# Designing a nanobody against a bacterial Fido domain-containing protein

The target, a bacterial Fido domain-containing protein: MIKNITVREIEYIAEKLAQEFFLINEYVADISSRPADVLEHCLSEAFQAIEKKFIYPDLLSRAGIFFYLMIKKSPFECCNKRIAVTTLLAFLFANNKWLMVDPRKLLRFSRWVGDSLPEFKEEVVMATEKFLRKHTVNLEG

The starting nanobody, numbered sequentially rather than by an antibody scheme: QVQLQESGGGLVQPGGSLRLSCAASGSAIGLYYVGWYRQPPGKQREWVATIAASGETEYADSVKGRFAISRDNAKNTVYLQMNDLKPEDTAVYYCNAEEADDESWGQGTQVTVSS

This is the structural model for those sequences.
């Protein structure tokens, strides 16, 4: 059974990233601040079930749409790509998976998702799932 | 996998203009970072211009103000408008399309700027 990441867990991650940015004297907008409902809608779409079947039934398909939505819907005031990457890793880790890829490549991939036009959503989500399948490993020994 | 075909090269006098086309097939060009590169005679391939998937453009210093990259997603084509051409612009021009993990190159089109 897939353990879905929660709104509270994502908010915790955003709060910790805000603390990190404050300590290194970067842009000081409240990173954890967010408009109502946007984050909740990202999760409701990614974890949607119809007739008791998930629309995205396996871990990596669900992670792919989740990552896409977190970037494109931008539920926080800033740093949504970093929040999306960190929460993606947390989501995979909670399900005994890890993304074995150069961090620079992962950030470039997140930038590409962000740069994509909305009309190519299906193509970008499919490419995201393909990327995750290529680079995800099991944590068990 | 996207396939790329350049066209529009040729012989032109200094000060002249050409428009190169990079026609894509097999995938939508709007998914890609698309770049123009050139290889002058006896030199290494060098970057000229890029259009991001978002539409944002970037240029090498040597061509700023003279060259303009553009994209027409409906025609699945990226263009390089080259104005005020100089003999040092003589090169084979290559189109490159890159998404996250994948890269494709065209075959190249010759541009010759000569009196």
């Amino acid at each position: 059974m897939i353990k879905n990441i929660t709104v509270r867990e994502i908010e915790y991650i955003a709060e910790k990233l805000a603390q990190e940015f404050f300590l290194i004297n970067e842009y000081v907008a409240d990173i954890s601040s967010r408009p109502a409902d946007v984050l909740e809608h990202c999760l409701s779409e990614a974890f949607q079930a119809i007739e008791k079947k998930f629309i995205y039934p396996d871990l990596l398909s669900r992670a792919g749409i989740f990552f896409y939505l977190m970037i494109k819907k931008s539920p926080f005031e800033c740093c949504n790509k970093r929040i999306a990457v960190t929460t993606l890793l947390a989501f995979l880790f909670a399900n005994n998976k890890w993304l074995m890829v150069d961090p620079r490549k992962l950030l470039r991939f997140s930038r590409w998702v962000g740069d994509s036009l909305p009309e190519f959503k299906e193509e970008v989500v499919m490419a995201t799932e393909k990327f995750l399948r290529k680079h995800t490993v099991n944590l068990e020994g | 996998q996207v396939q790329l075909q350049e066209s529009g090269g040729g012989l032109v006098q200094p000060g002249g203009s050409l428009r190169l086309s990079c026609a894509a097939s097999g995938s939508a060009i709007g998914l890609y970072y698309v770049g123009w590169y050139r290889q002058p005679p006896g030199k290494q391939r060098e970057w000229v211009a890029t259009i991001a998937a978002s539409g944002e453009t970037e240029y090498a210093d040597s061509v700023k103000g003279r060259f303009a990259i553009s994209r027409d997603n409906a025609k699945n084509t990226v263009y390089l408008q080259m104005n005020d051409l100089k003999p040092e612009d003589t090169a084979v021009y290559y189109c490159n399309a890159e998404e996250a993990d994948d890269e494709s190159w065209g075959q190249g089109t010759q541009v010759t700027v000569s009196s």

Every structure and binding outcome here comes from computation, not measurement.

## 1. A28E and L31F

Is the variant with A28E and L31F predicted to improve on the starting nanobody? No, it is a step backward, and the start remains the parent sequence.

In the binder's CDR1, A28 rests against target F120, while L31 touches target F120 and E123 and hydrogen-bonds through its backbone to target W112. The variant cannot be placed reliably on the target, so its contacts offer no explanation, and neither change can be blamed alone.

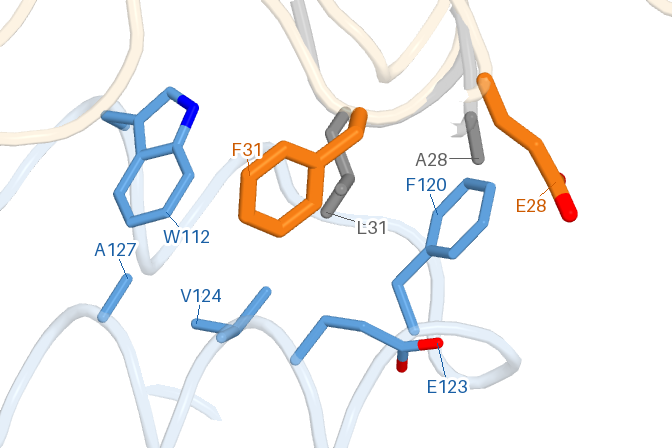
A28E and L31F near target W112, F120 and E123, with old side chains gray, new ones orange and target residues blue. Each close-up shows one of several predicted models, with close polar atoms joined by dashes; the text goes by what most predictions agree on, which may be fewer bonds.

## 2. D102T

Does D102T raise, lower or preserve predicted binding? It preserves it, and the parent sequence stays.

In CDR3, binder D102 only grazes target K130, and threonine makes no lasting contact. The negative charge here appears to contribute little.

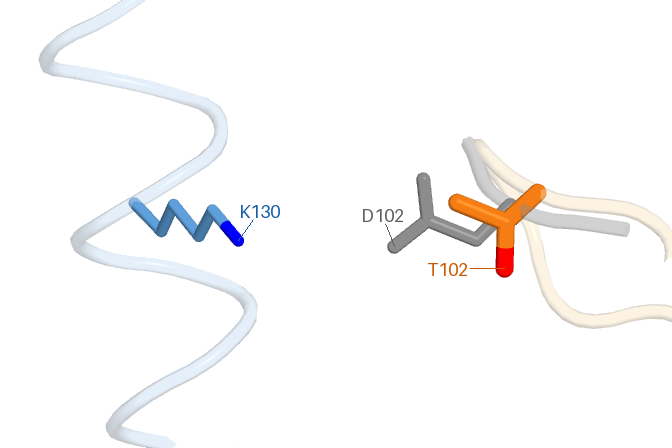
D102T beside target K130.

## 3. Y33F and A53R

Is the variant with Y33F and A53R expected to bind more tightly than the parent sequence? No, predicted binding is far weaker, and both changes are dropped.

Binder Y33, in CDR1, lies against target W112 and D115 and hydrogen-bonds to the latter. Binder A53, in CDR2, touches the same aspartate. Phenylalanine removes a hydroxyl and arginine adds bulk and charge, but the variant has no dependable modelled position, and the two effects cannot be separated.

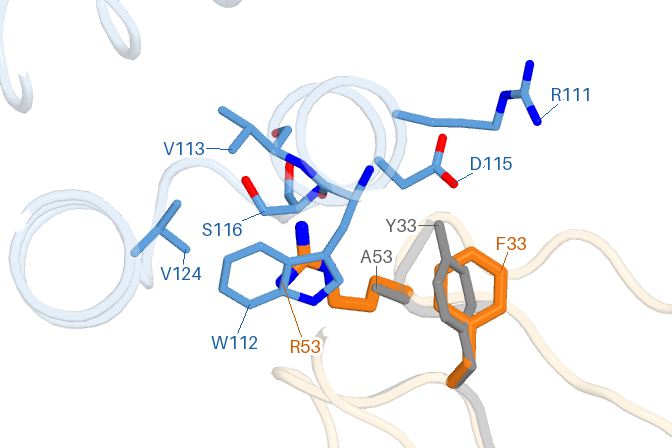
Y33F and A53R laid onto the earlier design's pose, near target W112, D115 and S116.

## 4. Y33K

Is Y33K predicted to be a favorable change? It is neutral, and is not kept.

Lysine gives up the tyrosine's contacts with target W112 and D115 and forms no stable replacement, although its charge could suit the aspartate. This suggests that the tyrosine adds little in this parent sequence.

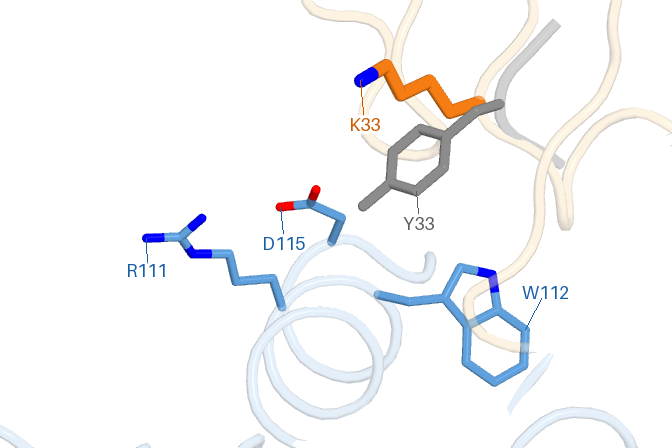
Y33K near target R111, W112 and D115.

## 5. S54T

Does S54T sacrifice binding strength? No, predicted strength is preserved, though without a gain the serine stays.

In CDR2, binder S54 touches target D115, and their backbones share a hydrogen bond. Threonine still touches the aspartate but loses that bond, and binder A53 loses its contact too. Neither lost interaction seems essential here.

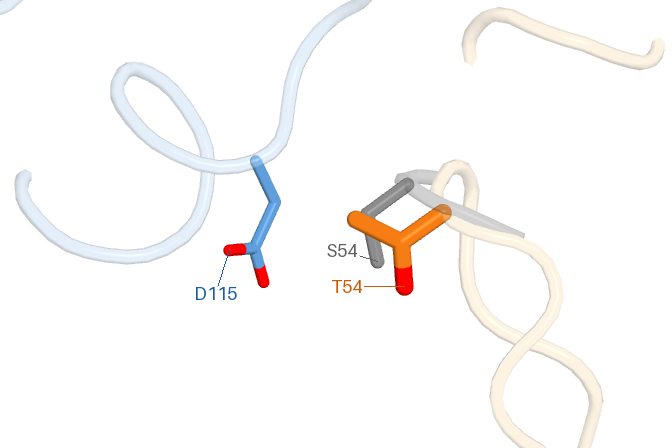
S54T beside target D115.

## 6. Y33M

Is Y33M predicted to be an improvement on the parent sequence? No, the two are roughly equal, and tyrosine remains.

Methionine is flexible and hydrophobic, yet it holds none of the tyrosine's contacts with target W112 and D115. As with lysine, losing the ring and its hydrogen bond has no evident cost in this setting.

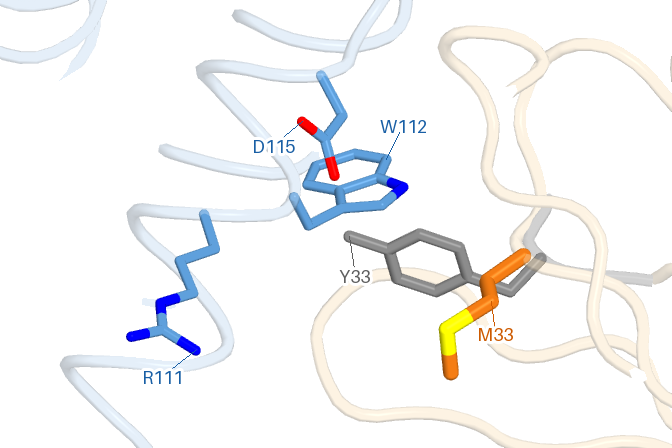
Y33M near target R111, W112 and D115.

## 7. A53L

Does A53L raise, lower or preserve computed binding? It raises it, and this variant becomes the parent sequence.

Alanine reaches only target D115, whereas leucine spans target W112, D115 and S116. The longer hydrophobic side chain probably fills space beside the tryptophan ring. That packing appears to outweigh a loss next door, where binder S54 gives up both its contact and its backbone hydrogen bond with target D115.

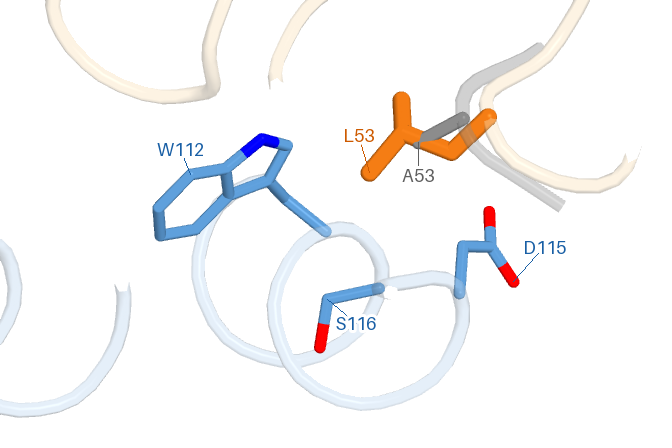
A53L with target W112, D115 and S116.

## 8. Y33N

Is the Y33N variant expected to bind more tightly than the new parent sequence? No, predicted binding is much weaker, and the change is discarded.

Binder Y33 now touches and hydrogen-bonds to target D115. With the shorter, polar asparagine, no reliable arrangement of the complex emerges. Since lysine and methionine are tolerated in the earlier parent sequence, the lost bond is an incomplete explanation. Side-chain length may matter, or binder L53 may make position 33 more sensitive.

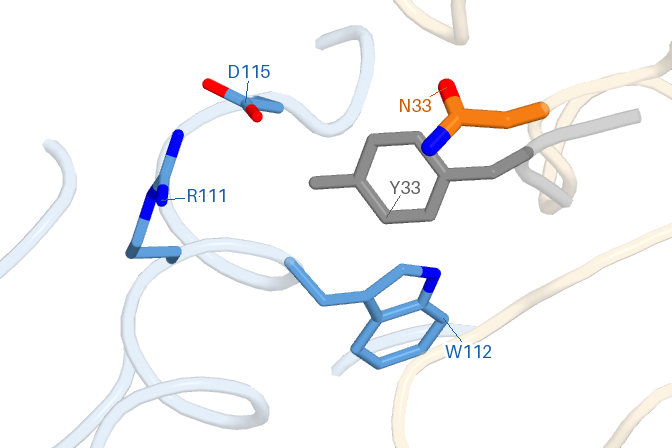
Y33N near target R111, W112 and D115.

## 9. Y33A and E99D

Are Y33A and E99D together favorable for predicted binding? No, they are unfavorable, and neither is kept.

Alanine loses the tyrosine's hold on target D115. In CDR3, binder residue 99 lies against target W112 as either glutamate or aspartate. The visible loss is at position 33, which fits a dislike of short side chains there, but shortening residue 99 may also contribute.

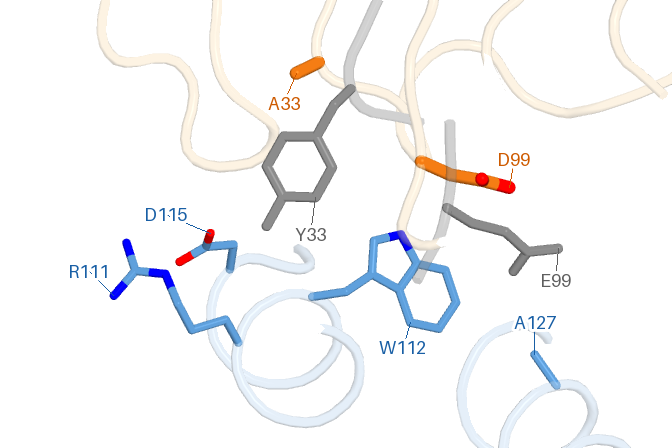
Y33A and E99D near target R111, W112 and D115.

## 10. L53S

Does L53S sacrifice binding strength? Yes, predicted strength falls, so leucine stays.

Serine trades the leucine's packing against target W112, D115 and S116 for a hydrogen bond to that aspartate's backbone. Binder S54 also recovers its contact and backbone bond with target D115. The added hydrogen bonds apparently fail to repay the lost packing, perhaps because polar groups must give up water to form them.

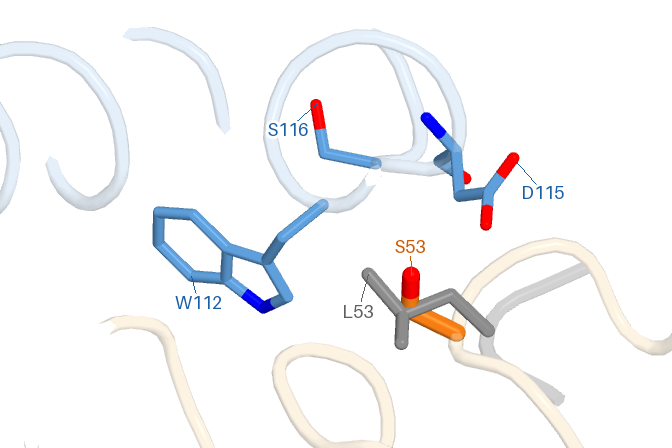
L53S with target W112, D115 and S116.

## 11. Y33W

Is Y33W predicted to improve on the parent sequence? Yes, it is an improvement, and it is carried forward with A53L.

Where tyrosine engages only target D115, tryptophan keeps a hydrogen bond to it and also lies against target R108, R111 and W112. Binder S54 regains its backbone bond to target D115. The indole plausibly does two jobs, offering an NH to the aspartate and a broad aromatic surface to the arginines and tryptophan.

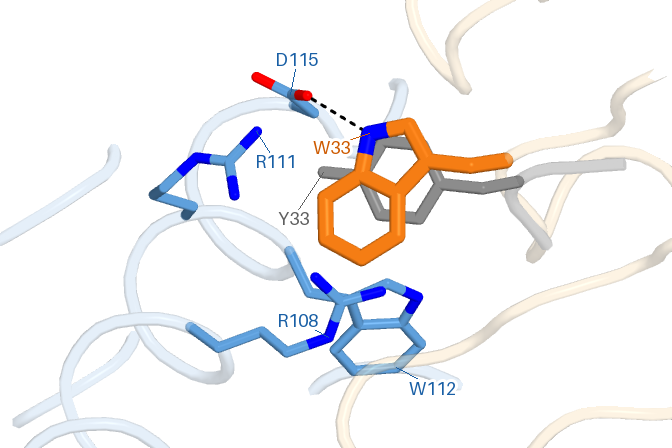
Y33W among target R108, R111, W112 and D115.

## 12. E99N

Does E99N raise, lower or preserve modelled binding? It preserves it, leaving the parent sequence unchanged.

Asparagine keeps the glutamate's contact with target W112 and adds a hydrogen bond from its own backbone to target R108. Elsewhere, binder L31 gains packing against target W112, while binder D101 loses its salt bridge to target K134. These shifts may cancel, or each may be small.

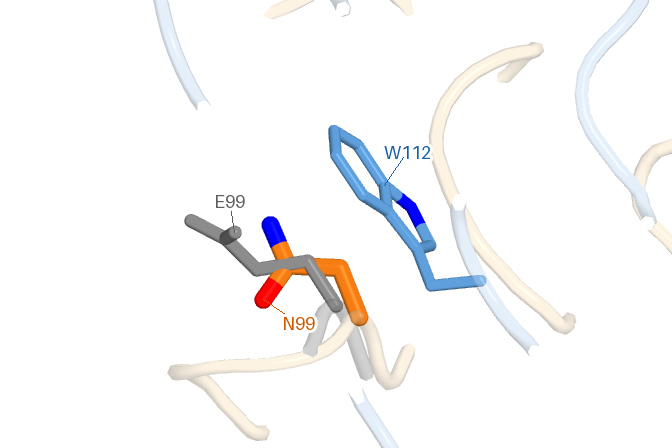
E99N beside target W112.

## 13. L53I and E99L

Is the variant with L53I and E99L expected to bind more tightly? No, predicted binding is far weaker, and the pair is dropped.

Isoleucine still touches target W112 and D115 but misses S116, and binder L99 keeps the contact with target W112. Binder S54 loses its backbone bond to target D115, while binder D101 gains a hydrogen bond to target H135. Isoleucine branches nearer the backbone and may fit less well, but these modest shifts do not explain so large a fall, and neither change is tested alone.

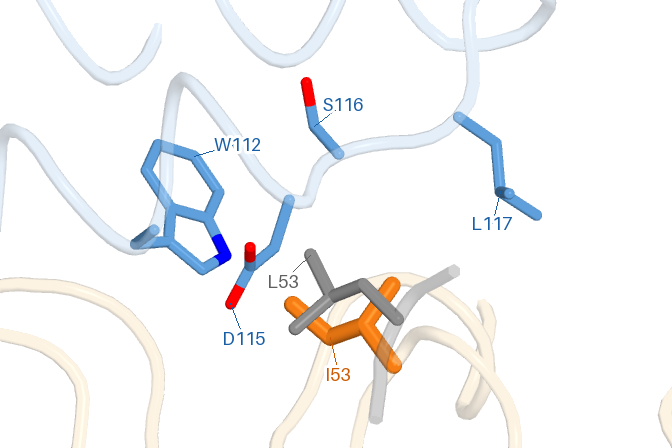
L53I with target W112, D115, S116 and L117.

## 14. E99N and A100P

Are E99N and A100P together predicted to be favorable? Yes, and both enter the parent sequence.

Binder N99 again touches target W112 and bonds through its backbone to target R108. Proline, like the alanine before it, sits against target F109 and W112. Meanwhile, binder D101 loses its salt bridges to target K105 and K134.

Because E99N alone is neutral in the same parent sequence, the gain seems to need proline, by itself or in partnership with asparagine. Its ring may stiffen CDR3 or fit the aromatic surface more closely.

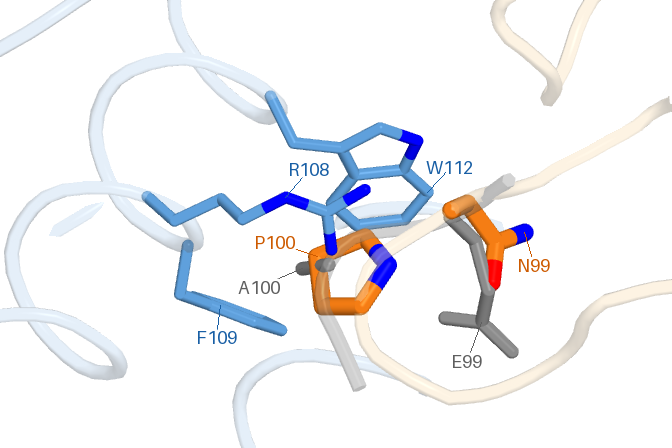
E99N and A100P with target R108, F109 and W112.

## 15. A28N and D101F

Do A28N and D101F sacrifice binding strength? No, predicted strength is preserved, but the pair is not adopted.

Asparagine keeps the alanine's contact with target F120. Binder D101 has no stable partner in the parent sequence, whereas phenylalanine reaches target F109, W112, A127 and F131. The contacts do not explain why this extra hydrophobic packing brings no gain, and an offsetting cost from A28N cannot be excluded.

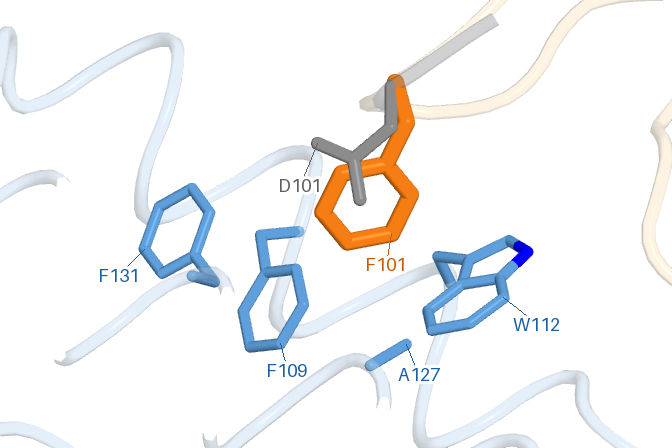
D101F among target F109, W112, A127 and F131.

## 16. A28L

Is A28L predicted to be an improvement on the parent sequence? No, it is roughly equal, and alanine stays.

Leucine retains the contact with target F120 and extends to target E123. A hydrophobic side chain may gain little from reaching a charged residue.

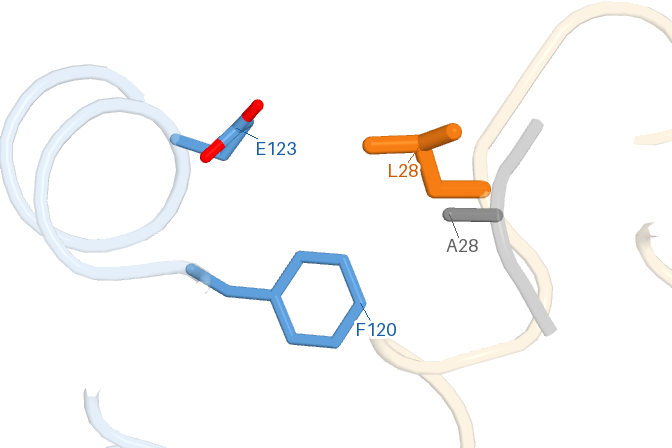
A28L beside target F120 and E123.

## What this target wants from a binder

The best design overall carries Y33W, A53L, E99N and A100P: QVQLQESGGGLVQPGGSLRLSCAASGSAIGLYWVGWYRQPPGKQREWVATIALSGETEYADSVKGRFAISRDNAKNTVYLQMNDLKPEDTAVYYCNAENPDDESWGQGTQVTVSS

It is predicted to bind far better than the starting nanobody, with moderate confidence in the modelled interface.

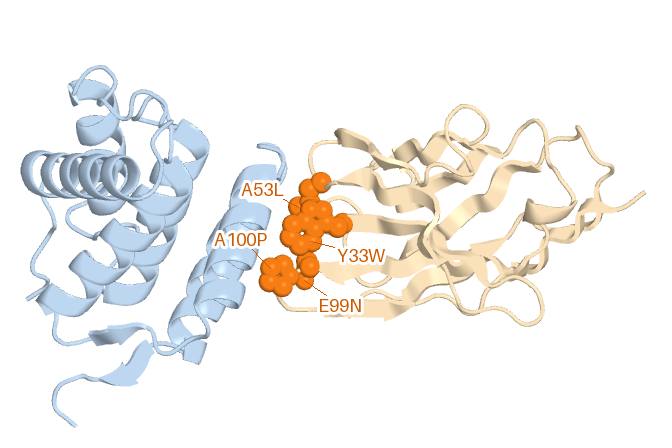
The whole final complex, with the target pale blue, the binder pale orange and side chains that differ from the start as orange spheres.

The predictions favor a binder that surrounds target W112 with all three CDRs and hydrogen-bonds to target D115. The clearest preferences are tryptophan at binder position 33, combining broad packing with a hydrogen bond, and leucine at 53, reaching across target W112, D115 and S116. In CDR3, they favor proline at 100 against target F109 and W112, paired with asparagine at 99.

Supporting contacts are shared with the start. Binder A28 and L31 cover target F120, binder S54 bonds to the backbone of target D115, and binder E98 forms a salt bridge with target R108. That glutamate is never varied, so its importance is untested.

The predictions argue against asparagine at binder position 33 and serine in place of leucine at 53. They also disfavor the pairs A28E with L31F, Y33F with A53R, Y33A with E99D, and L53I with E99L, without showing which member is responsible. Larger hydrophobic side chains at binder positions 28 and 101 add contacts with no predicted benefit in the variants tried, so well-fitted packing around target W112 appears to matter more than simply enlarging the interface.